# Side-chain swaps in a minibinder against a RES domain protein

The target was a RES domain protein from Deinococci: MPRLQAWRLVTRHRAETAFDGEGSFRYGNRWNHPGARVVYLASTASLAALEVLIHAESYAELPEYLAFPVTFDAELVLDPPRLPPDWRADPAPPSTKELGSRWAAEGASVLLRVPSAVVPWEHNYVLNVSHPQYRRVHVGEPRPFAFDPRLLKG

The starting minibinder was: RPRLRTYARAFREFDRRARRALRRVRRESPGLERALERERERQVILFVRRFVDSSGGAGAADPEDLADRLARAWRALRR

Co-folded model of the target and the binder:
């Protein structure tokens, strides 16, 4: 079975809670309503960084991060059976939130592969940290990550 | 309502509303410390959810990052 790698980028002080799913549980995201214990991974570290960077207006807003490598067998990944036509909408549409929330509640897989709204031919993963097969997902040692200050010249 | 697409916009809107909420709580609550903490949590949840919805979702960014920034800002206002 092919193995895949993805990345989760969190602020350094969140290292011990990076995979507890509390953020998505409390606040929701594009692919889930509040109430689902999921975390989001990007298919590459550069995509993970870009998805943080688009929210920053200056380098001062970007503290030190940790990048967690996450590896798993491709068989653990479900593709959505059909993407909602408005999946990339801004603001995030009810359709994608409902799709991901249903997927999480049903426990259909441990990972859902979704397109990135930022780079639509690239993927993020939604990881259900409450899923029985979560233990088959390997969270590796995090790597320090700092944004290059030239990215946000003010 | 202004869109909260970036951390800076979320912070500015949060700061303005937080100052108003703090004044109200201080005026109305005999259990002041618990009331301030509950109000902090309420306002942080409100604004991070607005950010998530306004930004097209946090995507792979961790919404706890913004939550932590707003909580620190709230506590600074109490000084």
């Amino acid at each position: 079975m092919p193995r895949l790698q993805a990345w989760r980028l969190v602020t350094r002080h969140r290292a011990e809670t990076a995979f507890d799913g509390e953020g998505s549980f409390r606040y929701g995201n594009r692919w889930n309503h509040p109430g689902a214990r999921v975390v989001y991974l990007a298919s590459t570290a550069s995509l993970a960084a870009l998805e943080v960077l688009i929210h920053a207006e200056s380098y001062a807003e970007l503290p030190e991060y940790l990048a967690f490598p996450v590896t798993f067998d491709a068989e653990l990944v479900l593709d959505p059976p059909r993407l909602p036509p408005d999946w990339r909408a801004d603001p995030a549409p009810p359709s994608t939130k409902e799709l991901g929330s249903r997927w999480a509640a049903e426990g259909a897989s441990v990972l859902l592969r979704v397109p990135s709204a930022v780079v639509p031919w690239e993927h993020n993963y939604v990881l259900n940290v409450s899923h029985p097969q979560y233990r088959r997902v390997h969270v590796g040692e995090p790597r320090p990550f700092a944004f290059d200050p030239r990215l946000l010249k003010g | 309502r202004p869109r909260l697409r970036t951390y800076a916009r979320a912070f500015r809107e949060f700061d303005r509303r937080a100052r108003r909420a703090l004044r109200r709580v201080r005026r109305e609550s005999p259990g002041l410390e618990r009331a301030l903490e509950r109000e902090r949590e309420r306002q942080v949840i409100l604004f991070v959810r607005r950010f998530v919805d306004s930004s097209g979702g946090a995507g792979a960014a961790d919404p706890e990052d913004l939550a932590d920034r707003l909580a620190r800002a709230w506590r600074a206002l109490r000084r």

All structures and outcomes described here were predicted by computation, not measured.

## 1. Tyr7→His

Binder Tyr7, in helix 1, lay against target His55, and their backbones shared a hydrogen bond. When it came to Tyr7→His, predicted binding got worse, so the starting design remained the parent, the best design so far. No reliable pose emerged, but histidine's smaller, more polar ring may have covered His55 less well.

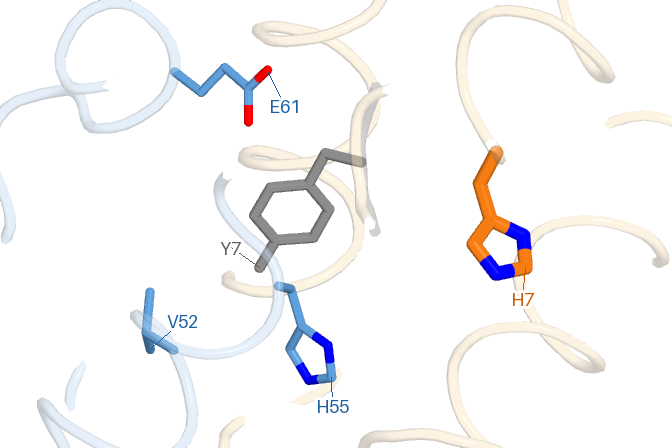
Tyr7→His laid onto the parent's pose, with the old side chain gray, the new one orange, and target Val52, His55 and Glu61 blue. The close-ups each come from a single predicted structure, whose polar contacts are dashed; only those that persist from model to model count as bonds in the text.

## 2. Tyr7→Thr

Tyr7→Thr replaced the binder's ring beside target His55 with a short side chain that also carried a hydroxyl. With this swap made, recognition of the target was expected to deteriorate. The variant could not be placed confidently; a hydroxyl alone apparently did not replace tyrosine's reach and flat surface.

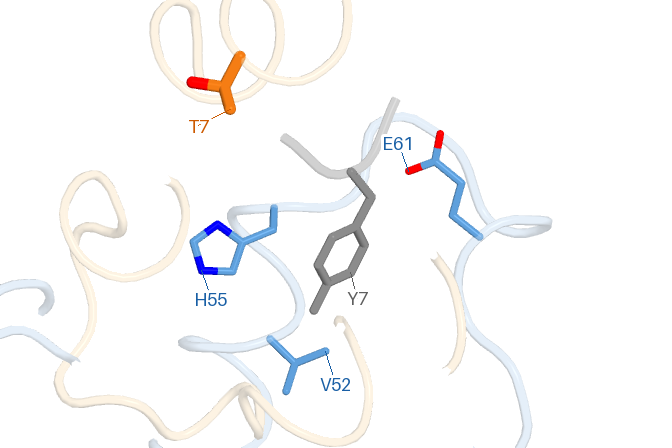
Tyr7→Thr laid onto the parent's pose, near target Val52, His55 and Glu61.

## 3. Tyr7→Glu

Tyr7→Glu put a negative charge where the binder's ring had met target His55. With glutamate in place, modelled binding was far weaker than the parent's. The pose was uncertain, but losing the ring and bringing a carboxylate near target Glu57 and Glu61 could both have hurt.

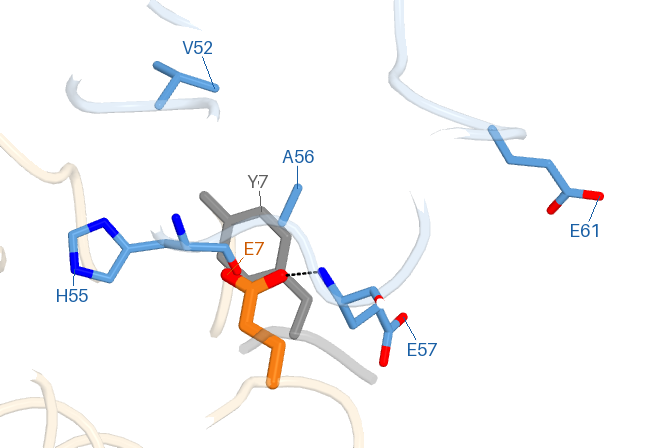
Tyr7→Glu with target His55, Glu57 and Glu61.

## 4. Asp68→Pro

Binder Asp68, in helix 3, touched and hydrogen-bonded to target His13 and formed a salt bridge with target Arg14. The Asp68→Pro variant was predicted to bind more weakly than the parent. It gave no dependable pose. Proline lacks both the charge and a backbone amide hydrogen, so it probably sacrificed those bonds and strained the helix.

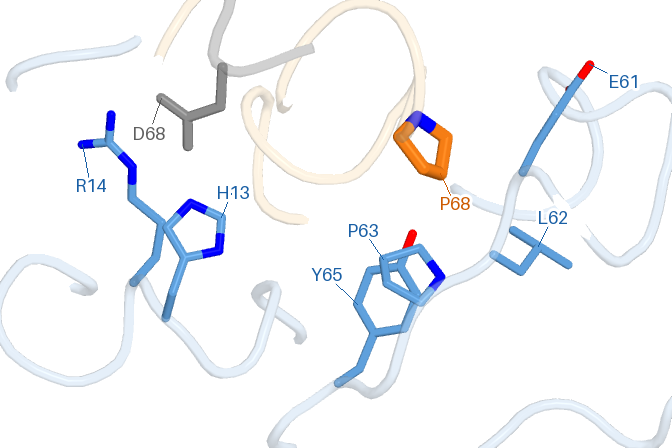
Asp68→Pro laid onto the parent's pose, near target His13, Arg14 and Tyr65.

## 5. Val48→Leu

Binder Val48, in helix 2, rested on target Tyr27. As for Val48→Leu, computed binding stayed about where it was, and the parent was kept.

Leucine still met Tyr27, suggesting that either aliphatic side chain suited that ring. Changes elsewhere may have balanced out: binder Leu66 and Arg69, for instance, gained contacts with target His55, while binder Arg5 and Thr6 lost theirs.

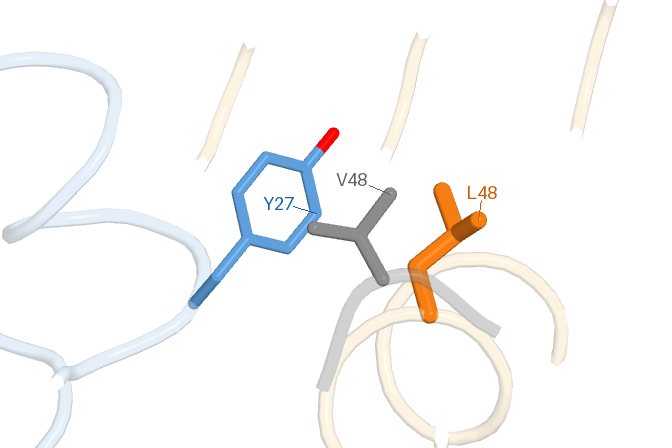
Val48→Leu beside target Tyr27.

## 6. Gly57→Gln

Binder Gly57, in the loop between helices 2 and 3, only grazed target Asn29, Arg30, His55 and Ala92. Once Gly57→Gln was made, predicted recognition deteriorated. No trustworthy pose resulted. Glycine takes little room and allows unusual backbone angles, and the loop may have needed either property.

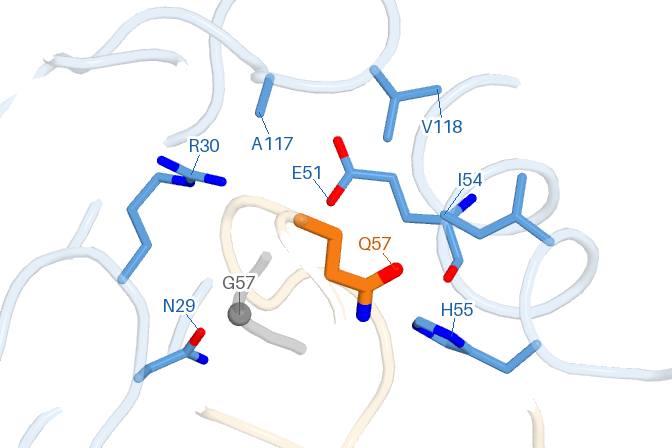
Gly57→Gln laid onto the parent's pose, near target Asn29, Arg30 and His55.

## 7. Tyr7→Ile

Tyr7→Ile offered target His55 a branched hydrocarbon instead of the binder's aromatic ring. With isoleucine in place, predicted binding was far weaker than the parent's, and the arrangement of the complex was unclear. Hydrophobicity alone seemed insufficient, though nothing showed why isoleucine fared worse than the similarly branched threonine.

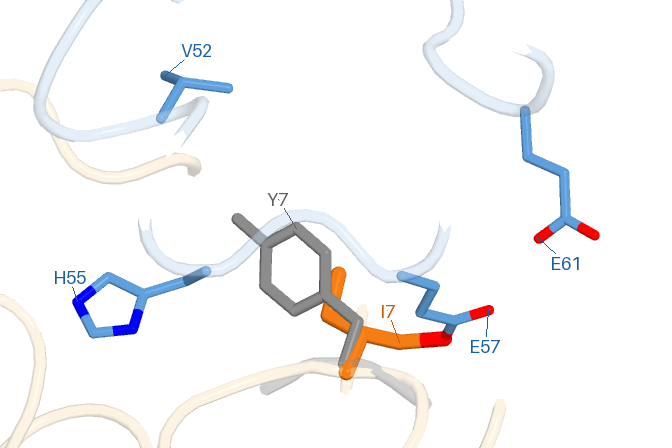
Tyr7→Ile with target Val52, His55, Glu57 and Glu61.

## 8. Val52→Arg

The binder's Val52, in helix 2, sat against target Asn29. The Val52→Arg variant was expected to show weaker binding than the parent. Its contacts could not be assigned reliably, but a long, positive side chain may have been crowded here or repelled by nearby target Lys97.

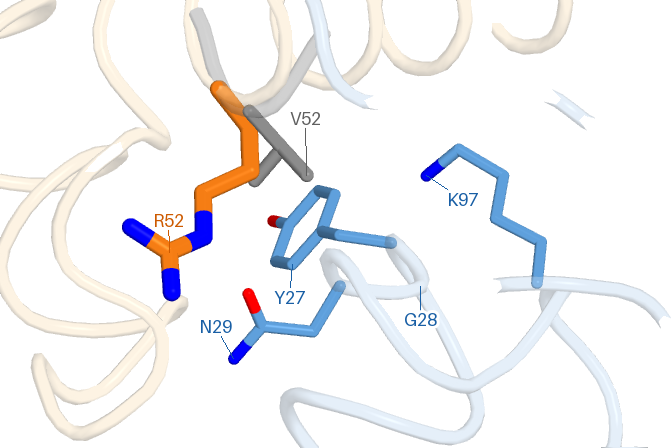
Binder Val52→Arg with target Tyr27, Gly28, Asn29 and Lys97.

## 9. Tyr7→Met

Tyr7→Met exchanged the binder's ring on target His55 for a flexible, nonpolar chain. When it came to this swap, modelled binding got worse, with no convincing pose. Since histidine, threonine, glutamate and isoleucine had also fallen short, the site seemed to prefer tyrosine's large aromatic side chain.

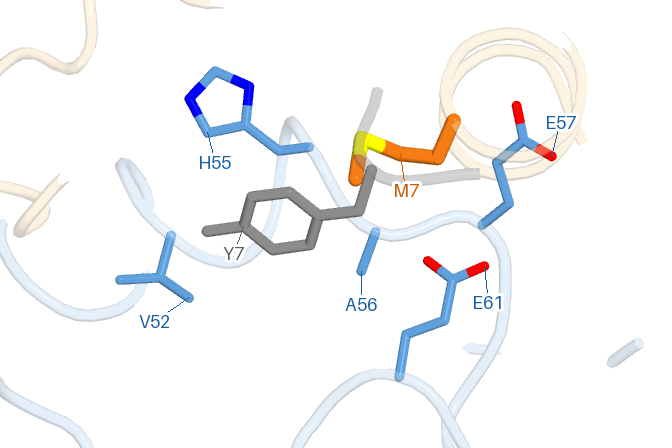
Tyr7→Met laid onto the parent's pose, near target His55, Ala56 and Glu57.

## 10. Ala61→Leu

Binder Ala61, in the loop before helix 3, touched the target's Val52. With Ala61→Leu made, recognition was predicted to decline.

Leucine kept that contact, but its neighbours lost theirs: binder Gly59's backbone hydrogen bond to target Asn29, and the packing of binder Ala60 and Asp62 against target Glu51 and Val10, respectively. The added bulk probably nudged the loop out of position.

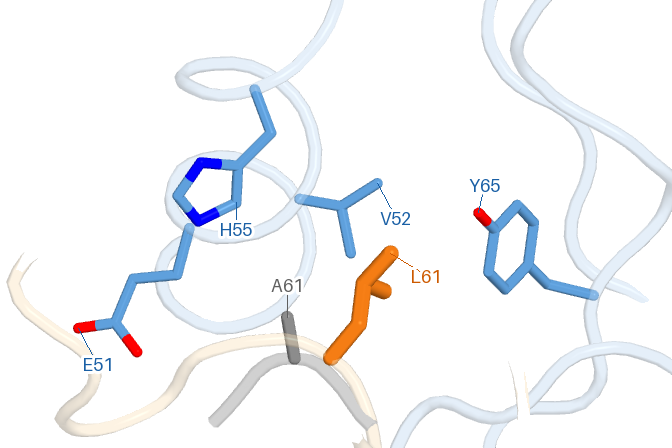
Ala61→Leu with target Glu51, Val52, His55 and Tyr65.

## 11. Phe51→Asp

Binder Phe51, in helix 2, leaned on target His55. With Phe51→Asp in place, computed binding was far weaker than the parent's. The variant had no reliable placement. A small, charged side chain presumably could not replace the ring's packing, and would have been costly to shield from water.

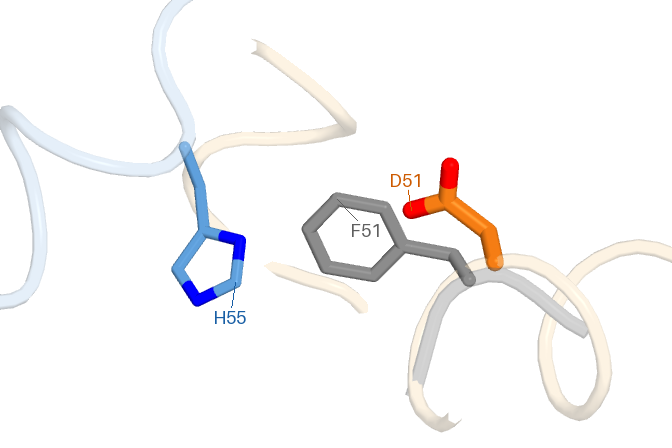
Phe51→Asp beside target His55.

## 12. Thr6→Ser

Binder Thr6, in the loop before helix 1, nestled against target His55 and Glu57 and hydrogen-bonded to the latter. The Thr6→Ser variant was predicted to bind more weakly than the parent.

Serine kept both interactions with Glu57 but lost His55, suggesting that threonine's methyl group supplied useful packing. Contacts also shifted, with gains and losses, between binder Gly59 and Glu64.

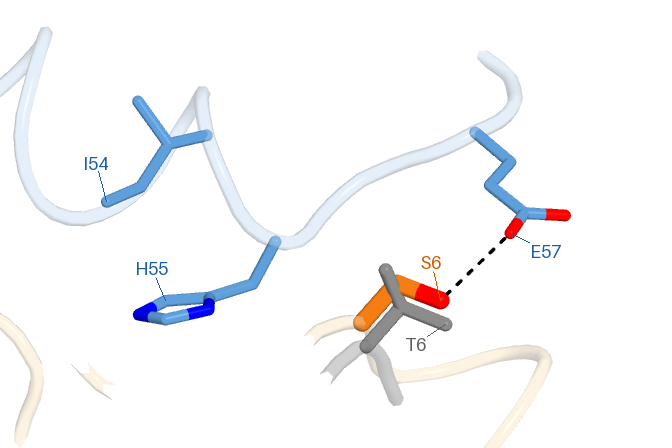
Thr6→Ser with target Ile54, His55 and Glu57.

## 13. Thr6→Lys

Thr6→Lys put a positive charge at the binder position that touched target His55 and Glu57. For this swap, predicted binding got far worse, and the pose was uncertain. Despite the acidic neighbour, lysine probably could not reproduce threonine's compact combination of hydroxyl and methyl.

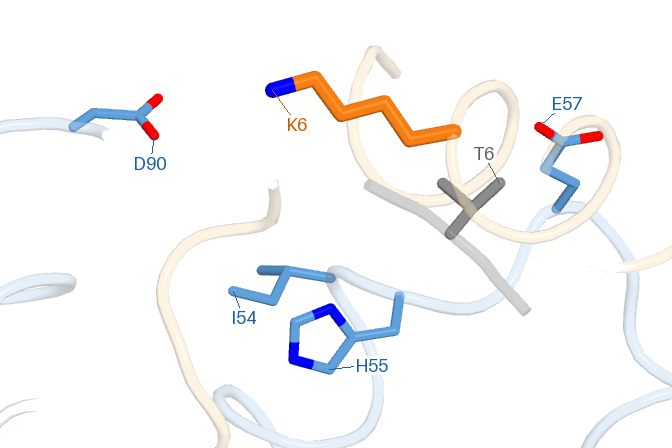
Thr6→Lys laid onto the parent's pose, near target His55, Glu57 and Asp90.

## 14. Arg40→Met

Binder Arg40, in helix 2, made no lasting contact with the target. Once Arg40→Met was made, predicted recognition improved greatly, and this variant became the parent.

Methionine had no consistent target contact either, although binder Tyr7 now also touched target Ala56. That hardly explained so large a gain. Removing a charge from this arginine-rich binder may have steadied its fold.

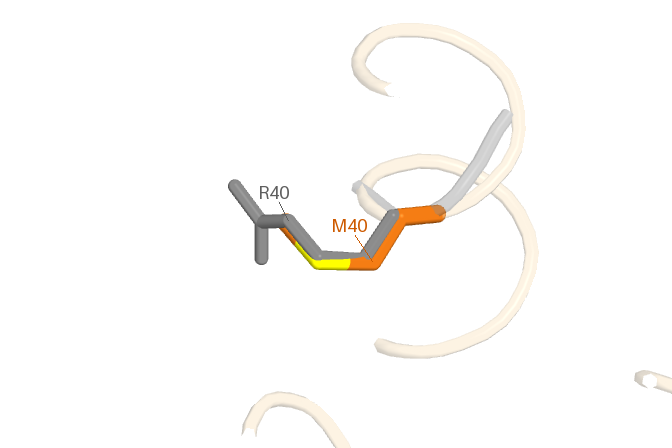
Arg40→Met, with no target residue close enough to be drawn.

## 15. Ala58→Gln

In the new parent, binder loop residue Ala58 only brushed target Asn29 and His55. With Ala58→Gln in place, modelled binding was weaker than the parent's.

Glutamine reached target Tyr40 and Glu51, but binder Gly59 lost its backbone hydrogen bond to target Asn29. As with Ala61→Leu, a larger side chain seemed to cost the loop more than it added.

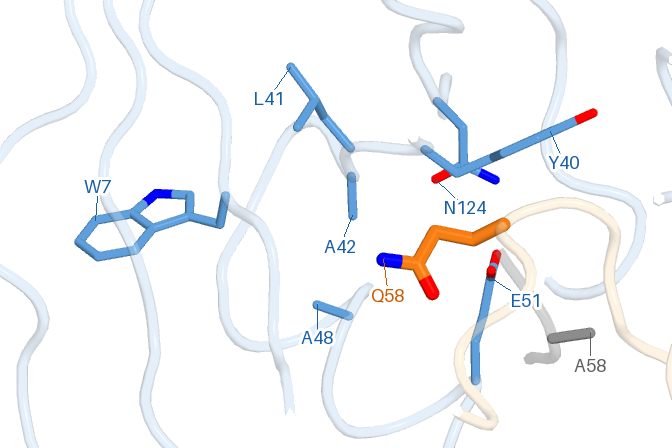
Ala58→Gln, with the old binder laid onto the new pose, near target Tyr40, Ala48 and Glu51.

## 16. Glu64→Gly

Binder Glu64, early in helix 3, lay against target Arg14. The Glu64→Gly variant was expected to bind far more weakly than the parent.

Glycine made a backbone hydrogen bond to Arg14, and binder Arg12 gained a salt bridge with target Glu57. These apparently could not offset losing an acidic side chain beside an arginine, and glycine may also have loosened the helix.

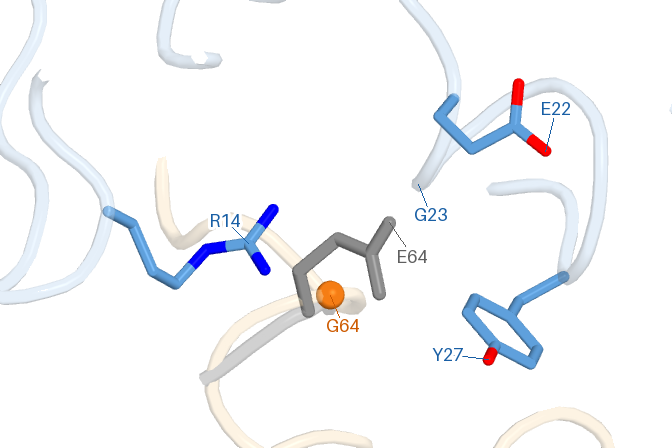
Glu64→Gly with target Arg14, Glu22, Gly23 and Tyr27.

## 17. Asp15→Glu

Binder Asp15, in helix 1, had no persistent contact with the target. When it came to Asp15→Glu, predicted binding got better, and the swap was carried forward alongside Arg40→Met.

Glutamate likewise had no regular target partner. Elsewhere, binder Arg12 gained a salt bridge with target Glu57, while binder Tyr7 lost touch with target Ala56. The contacts left the cause unclear, but glutamate favors helices more than aspartate does and may have stabilized this one.

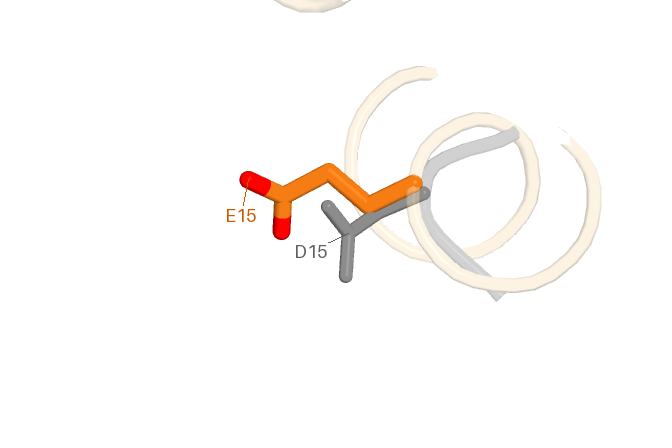
Asp15→Glu, with no target residue near enough to be drawn.

## The final design and what the target wants

The best design combined Arg40→Met and Asp15→Glu, and was predicted to bind far better than the start, with a confidently modelled interface: RPRLRTYARAFREFERRARRALRRVRRESPGLERALEREMERQVILFVRRFVDSSGGAGAADPEDLADRLARAWRALRR

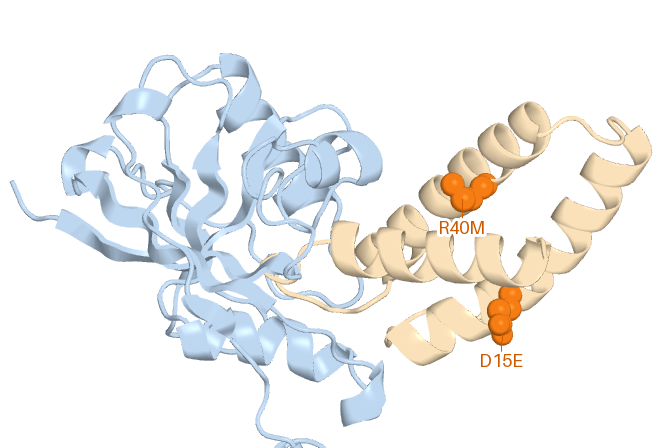
The final complex, with the target pale blue, the binder pale orange, and the changed side chains, Met40 and Glu15, as orange spheres.

The predictions favored surrounding target His55 with large aromatic rings at binder positions 7 and 51, and a threonine at position 6 that also hydrogen-bonded to target Glu57. Target Tyr27 was covered by binder Ile45, Val48, Arg49, Pro63 and Ala67; position 48 accepted valine or leucine, while nearby position 52 preferred valine to arginine.

They also favored small residues at binder positions 57, 58 and 61, in a loop whose backbone bonded to target Asn29, Arg30 and Glu51. In helix 3, acidic side chains suited positions 64 and 68, both of which formed salt bridges with target Arg14 in the final model.

By these predictions, the swaps to avoid were those that removed the large rings, replaced Thr6, enlarged the small loop residues, or traded the acids of helix 3 for glycine or proline. Both gains came at helical positions without stable target contacts, which suggested preserving the interface residues and refining the helices that hold them.